Engineer: The target is the bacterial sulfurtransferase TusA: MSVFDPAAPVYDLEVDASGLSCPLPILRAKKALAQIESGQVLRVITTDAKAERDFQAFAAQSGNALLAQVSQQGSVVHYLRRR

The starting minibinder is: QEELIEYIKERAEEAADEFVDYLKSNNSGYDKKYVFKKIGETNEDLDDMDEEDLFELLLIFYSNYEDHGDIFYNYIVYMIAFRYEELKKKQQ

Predicted starting complex, target first:
Amino acid sequence: MSVFDPAAPVYDLEVDASGLSCPLPILRAKKALAQIESGQVLRVITTDAKAERDFQAFAAQSGNALLAQVSQQGSVVHYLRRR
Amino acid sequence: QEELIEYIKERAEEAADEFVDYLKSNNSGYDKKYVFKKIGETNEDLDDMDEEDLFELLLIFYSNYEDHGDIFYNYIVYMIAFRYEELKKKQQ
Repeated sequence: MSVFDPAAPVYDLEVDASGLSCPLPILRAKKALAQIESGQVLRVITTDAKAERDFQAFAAQSGNALLAQVSQQGSVVHYLRRR
Repeated sequence: QEELIEYIKERAEEAADEFVDYLKSNNSGYDKKYVFKKIGETNEDLDDMDEEDLFELLLIFYSNYEDHGDIFYNYIVYMIAFRYEELKKKQQ
């Protein structure tokens, strides 16, 4: 097992925000982050094309770390570590 | 802080009027049943938020979003601003 195995990301809570238009995925992510502790990881699934940029801006402004954005067919999965 | 809220109130009234016009329109490709469902879900999400949470959201969306032409986006920001103002007034 190498350190380059991104196919098995670890997370503590998952939110399915597929089908939600901007800014709704951010609202869901904020609510979910309040349910986990500092250092824990939230996995968020989105389908809105603007979500990738939205989560980059959200992380930069809120101080939560954007660990990864993984593209899938028709969706992007965002991994955020709570500050 | 009060200056930001007053600015948002002015924009929120415009956003609410535009959203009402959208709802009256028969030319939209939007599924209005879907839109009403999402508004209801957003109300539930915001019900769990306190004044500090709502203000943080207003700062994030106001400071970092420059695309304010989306009618749905603007209406969601209006919903947040209205609740923030209502919570502030209860403390008087």

Analyst: Every structure here, and every gain, loss or tie, is computed rather than measured.

Engineer: I'm tempted to drop the binder mutant with Tyr34→Ser, Asn43→Leu and Phe72→Leu. Would that mean missing a better binder?

Analyst: No, drop it; predicted binding declines. Phe72 rests against target Ser21 and Leu24, whereas the smaller leucine only grazes Ser21. Ser34 loses tyrosine's hydrogen bond to the target's Gly19 backbone, and position 43 has no lasting contact either way. Removing two aromatic rings probably leaves this patch poorly covered, though no swap is isolated. The starting design remains the incumbent.

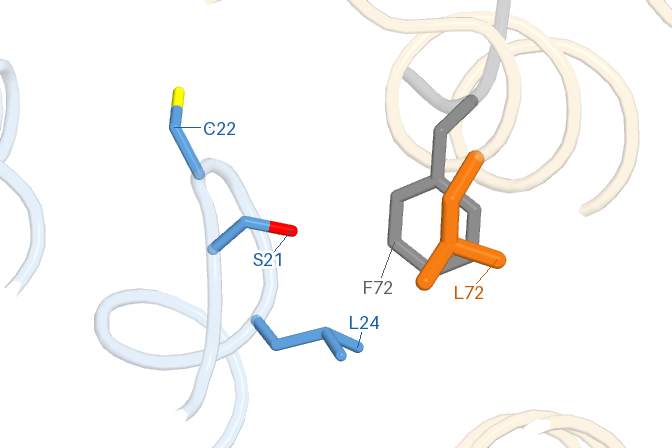
Phe72→Leu near target Ser21, Cys22 and Leu24, with the old side chain gray, the new one orange and target residues blue. Only one of the repeated predictions is pictured each time, with dashes for its possible hydrogen bonds; the discussion ignores those that don't recur across predictions.

Engineer: Do Tyr34→Phe and Tyr73→Gln strengthen the binder's hold?

Analyst: No, modelled binding gets weaker. Phe34 lacks the hydroxyl that bonds to target Gly19. Gln73 touches target Ser21 and hydrogen-bonds to the Cys22 backbone, but gives up the ring's packing on Cys22 and Pro23. Among other shifts, binder Phe61 leaves target Ile26 and Leu27. The lost nonpolar contact may outweigh the gains.

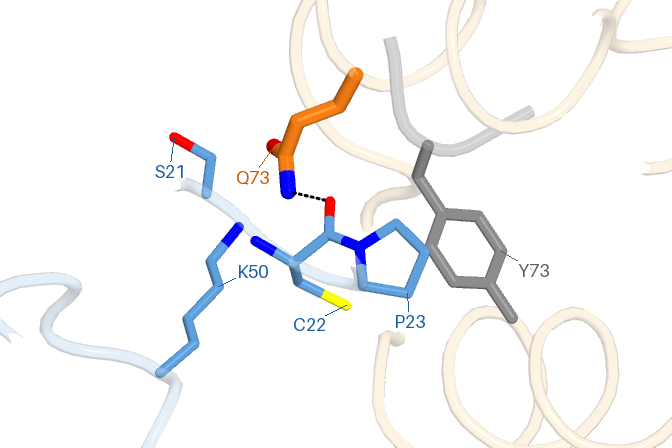
Tyr73→Gln near target Ser21, Cys22, Pro23 and Lys50.

Engineer: Does the mutant with Glu41→Gln and Met49→Val bind less well than the incumbent?

Analyst: Yes, far less well in the prediction, which cannot place it reliably. Glutamine removes the charge that pairs Glu41 with target Arg28. Valine puts a short, branched side chain in a binder loop where methionine brushes target Leu27. Those modest contacts don't explain so large a loss.

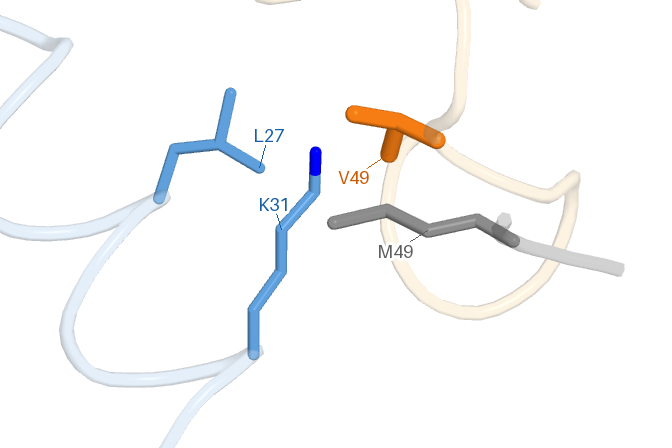
Met49→Val near target Leu27 and Lys31.

Engineer: How's binding affected by Lys38→Leu and Asn64→Leu?

Analyst: Positively, as modelled, so this becomes the incumbent. In the binder's third helix, Asn64 only skims target Ala57 and Gln61, while leucine settles against Asp54 and Ala57. In its second helix, Leu38 keeps target Leu24 and releases Leu20. Both swaps plausibly bury more nonpolar surface, but their shares are unknown.

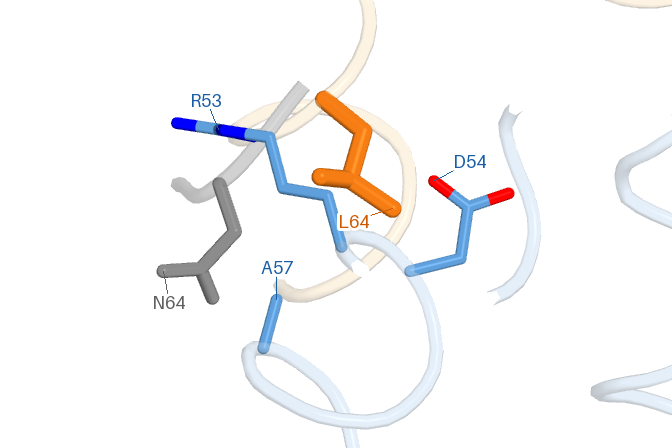
Asn64→Leu near target Arg53, Asp54 and Ala57, with the old binder laid onto the new pose.

Engineer: Would skipping Leu64→Phe with Asp67→Trp mean missing a better binder?

Analyst: No, skip it; computed binding declines. Phe64 adds contact with target Ile26, but Trp67 forfeits a salt bridge to target Arg53 and finds no stable partner. Binder Tyr34 also loses its bond to target Gly19. The added bulk apparently fails to repay those polar losses.

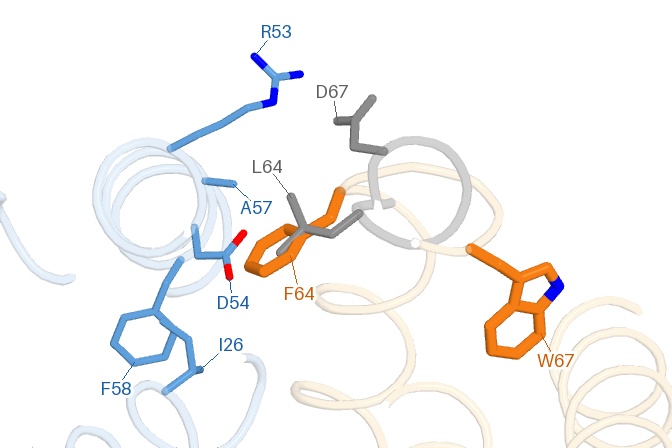
Leu64→Phe and Asp67→Trp near target Ile26, Arg53, Asp54, Ala57 and Phe58.

Engineer: Do Glu44→Leu, Asp70→Asn and Ile76→Glu tighten the hold?

Analyst: No, predicted binding gets much weaker, with no trustworthy bound arrangement. Glu44 and Asp70 scarcely reach the target in the incumbent, but Ile76, in the fourth helix, lies on target Pro23 and Leu24. Burying a charge there is a likely cost, although the other swaps could contribute.

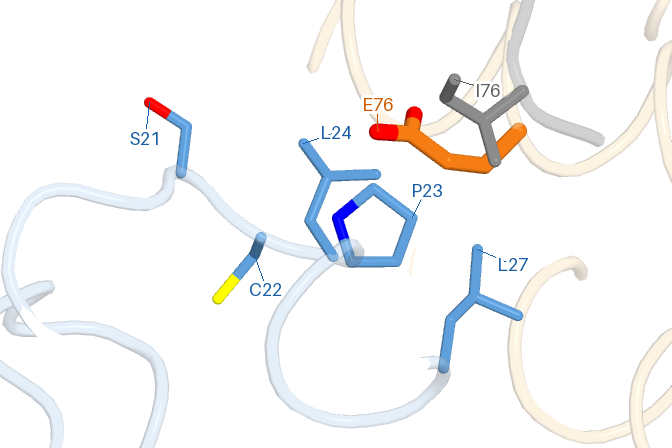
Ile76→Glu near target Pro23, Leu24 and their neighbors, with the mutant laid onto the earlier pose.

Engineer: Does the mutant with Asp48→Glu and Leu59→Ala bind less well?

Analyst: No, it is expected to bind about as well, and the incumbent stays. The longer Glu48 retains the salt bridge to target Lys31, and position 59 just grazes target Gln61 either way. Contacts with target Gly19 and Leu27 slip elsewhere, at little apparent cost.

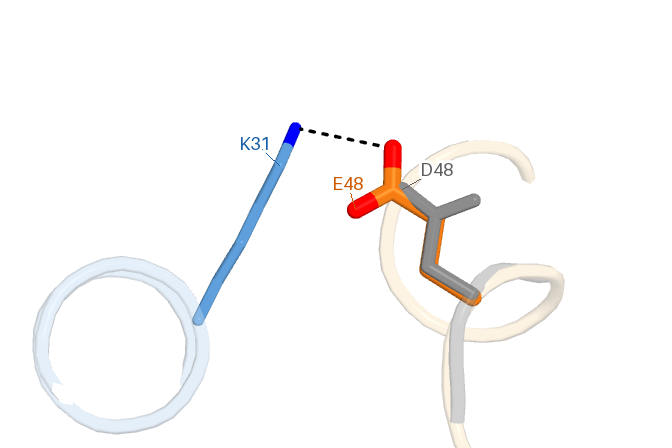
Asp48→Glu beside target Lys31.

Engineer: How's binding affected by Asp48→Asn, Met49→Pro and Tyr73→Phe?

Analyst: Very negatively in the prediction, which yields no dependable complex. Asn48 lacks the charge that pairs with target Lys31. Proline constrains the loop where Met49 meets target Lys30, and Phe73 removes the hydroxyl from a ring lying on target Pro23. Any of these could matter.

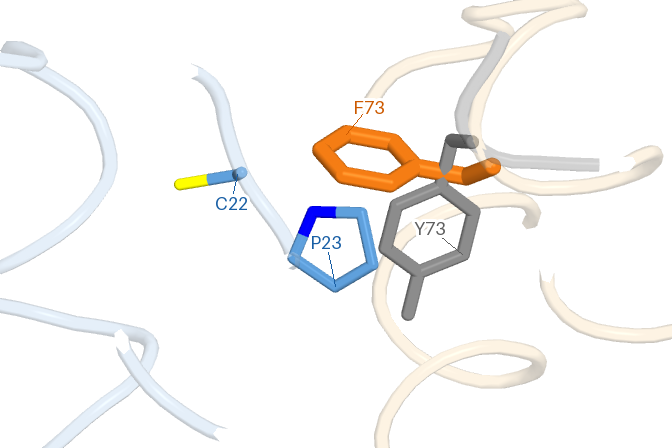
Tyr73→Phe near target Cys22 and Pro23, with the mutant laid onto the earlier pose.

Engineer: I'm tempted to drop Asp53→Asn with Ile60→Val. Would I miss a better binder?

Analyst: Yes, keep it; it is predicted to bind better and becomes the incumbent. Asn53 trades a salt bridge to target Lys30 for a hydrogen bond. Val60 keeps target Phe58 and Gln61 and adds Ala57, so a smaller side chain may seat the helix more snugly. Elsewhere, binder Tyr34 moves its hydrogen bond to target Ser21, and binder Glu41 exchanges its Arg28 salt bridge for packing on target Leu24.

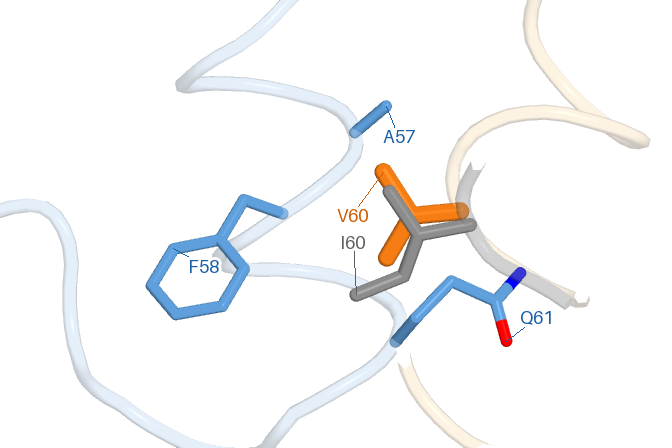
Ile60→Val near target Ala57, Phe58 and Gln61.

Engineer: Do Asp45→Trp and Ile76→Arg strengthen the hold?

Analyst: No, computed binding is far weaker, and the binder's placement is uncertain. Asp45 pairs with target Arg28 and Lys31, salt bridges that bulky, neutral tryptophan cannot make. Arginine brings a charge to where Ile76 covers target Pro23. Both mutants with a charge at 76 fare badly, suggesting a nonpolar preference, though neither isolates it.

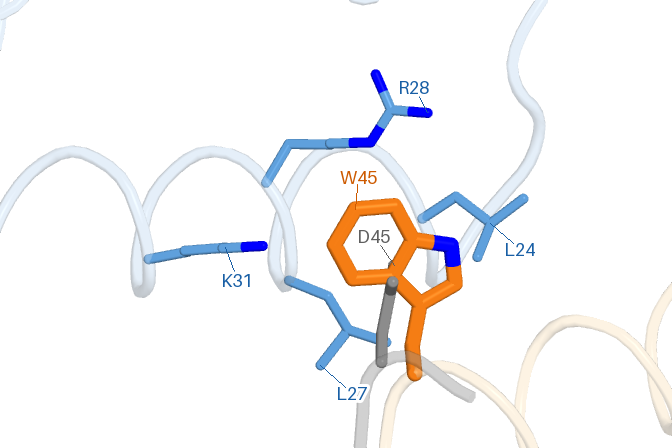
Asp45→Trp near target Leu24, Leu27, Arg28 and Lys31.

Engineer: Does the mutant with Leu57→Asp and Val60→Asn bind less well?

Analyst: Yes, far less well as modelled, and it sits differently. In the incumbent, Leu57 lies against target Leu27 and Lys30, and Val60 against target Ala57, Phe58 and Gln61. Neither replacement holds a contact, probably because polar groups give up water poorly against these largely nonpolar surfaces.

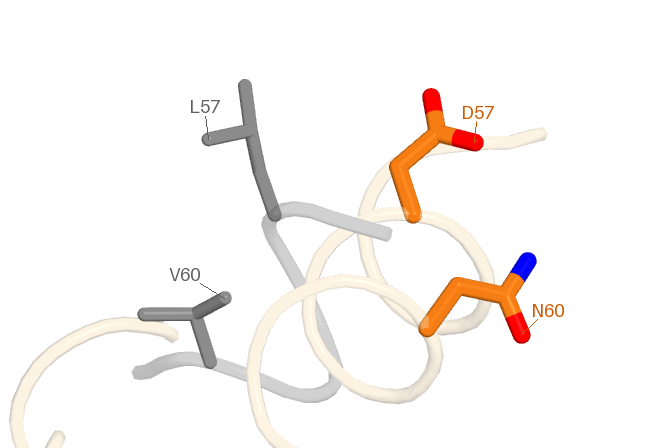
Val60→Asn and Leu57→Asp, with the old binder laid onto the new pose.

Engineer: How's binding affected by Asp45→Ser and Leu59→Phe?

Analyst: It isn't, really, in the prediction, so neither is kept. Ser45 loses the salt bridges but still touches target Leu27 and hydrogen-bonds to Lys31, which may compensate. Phe59, despite its size, makes less contact with target Gln61 than leucine does.

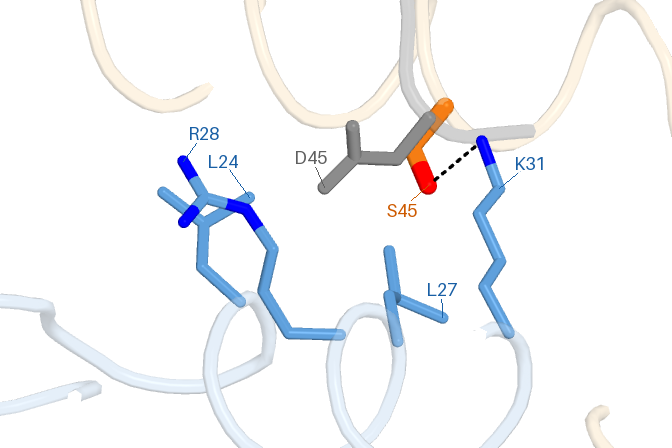
Asp45→Ser near target Leu24, Leu27, Arg28 and Lys31.

Engineer: Would leaving out Tyr34→Phe with Leu59→Met cost me a better binder?

Analyst: No, predicted binding is about the same, and the incumbent stands. Phe34 loses the hydrogen bond to target Ser21 but still leans on it, suggesting the hydroxyl is dispensable here. Met59 only brushes target Gln61.

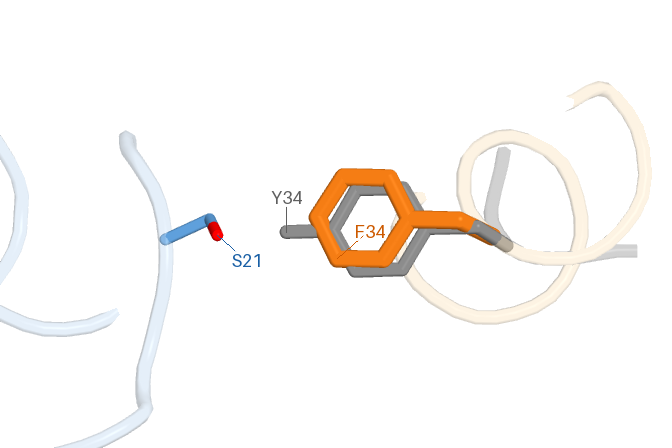
Tyr34→Phe beside target Ser21.

Engineer: Do Thr42→Asp and Glu56→His improve the grip?

Analyst: No, modelled binding falls sharply, leaving no convincing complex. Aspartate puts a charge where Thr42 meets the target's nonpolar Pro23. Histidine cannot replace the negative charge that pairs Glu56 with target Lys30. Either or both could be responsible.

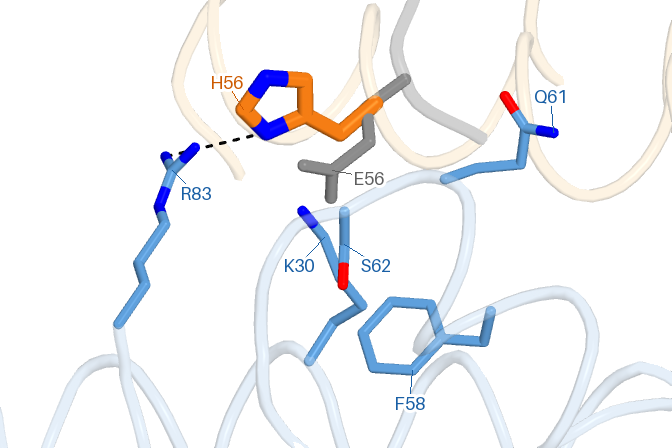
Glu56→His near target Lys30, Phe58, Gln61, Ser62 and Arg83.

Engineer: Does the mutant with Phe61→Tyr and Leu64→Phe bind less well?

Analyst: Yes, much less well by prediction, with no reliable placement. Binder Phe61 sits on target Pro23 and Ile26, where an added hydroxyl may be buried without a partner. Leu64 fits against target Arg53, Asp54 and Ala57, and a ring might crowd its neighbors. Phe64 also appears in an earlier losing mutant, but never alone.

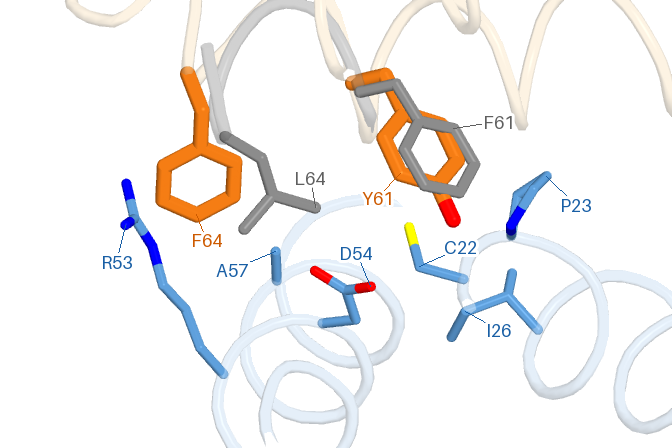
Leu64→Phe and Phe61→Tyr near target Cys22, Pro23, Ile26, Arg53, Asp54 and Ala57.

Engineer: How's binding affected by Thr42→Ser, Asp45→Glu and Met49→Phe?

Analyst: Positively, as computed, and all three are kept. Ser42 stays on target Pro23. The longer Glu45 preserves the salt bridges to target Arg28 and Lys31 while reaching Leu24. Phe49 spans target Leu27 and Lys31 and adds Lys30, plausibly covering the lysines' hydrocarbon stems. Binder Phe72 also gains target Cys22. Broader packing may explain the gain, but no single swap can claim it.

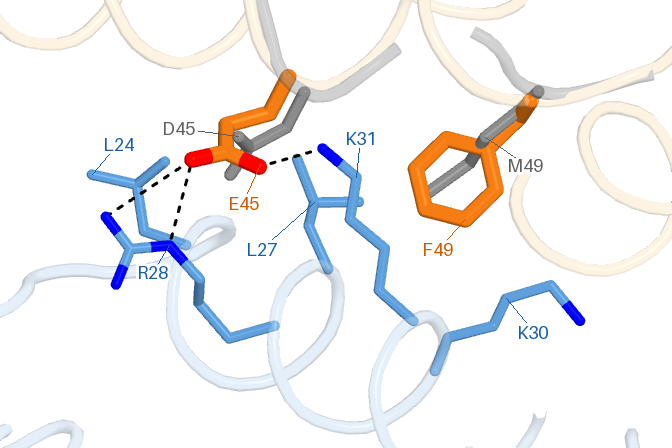
Asp45→Glu and Met49→Phe near target Leu24, Leu27, Arg28, Lys30 and Lys31.

Engineer: Which design comes out best overall?

Analyst: That one, which is predicted to bind far better than the start. It carries Lys38→Leu, Thr42→Ser, Asp45→Glu, Met49→Phe, Asp53→Asn, Ile60→Val and Asn64→Leu.

Its sequence is: QEELIEYIKERAEEAADEFVDYLKSNNSGYDKKYVFKLIGESNEELDDFDEENLFELLLVFYSLYEDHGDIFYNYIVYMIAFRYEELKKKQQ

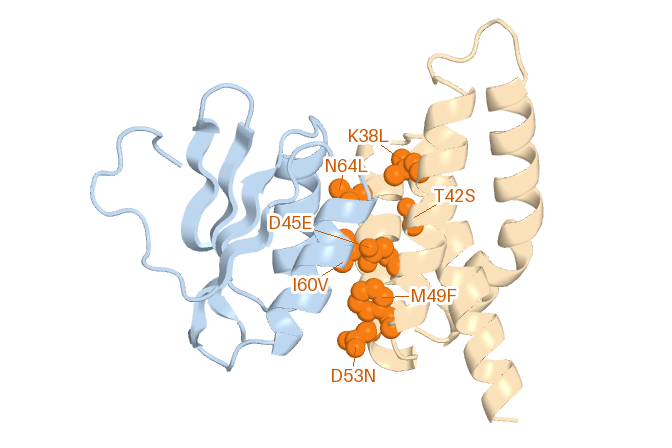
The final complex, with the target pale blue, the binder pale orange and side chains that differ from the start as orange spheres.

Engineer: What does this target want from a binder?

Analyst: The predictions favor a nonpolar center. Binder Leu38, Phe49, Leu57, Phe61 and Ile76 cover the target's Pro23, Leu24, Ile26 and Leu27. Moderately sized aliphatic side chains at binder 60 and 64 suit the surface around target Ala57, while aromatic rings at binder 34, 72 and 73 meet target Ser21 and Cys22.

Around that center, they favor acidic or polar partners for the target's basic residues: binder Glu45 and Asp48 at Arg28 and Lys31, binder Asn53 and Glu56 at Lys30, and binder Asp70 at Lys50. Binder position 42 suits a small neutral residue, and 59 is tolerant.

They disfavor charges at binder 42, 57 or 76, a polar residue at 60, proline at 49, tryptophan at 45 or 67, and enlarging 61 and 64 together. Each warning is an inference from swaps made in combination.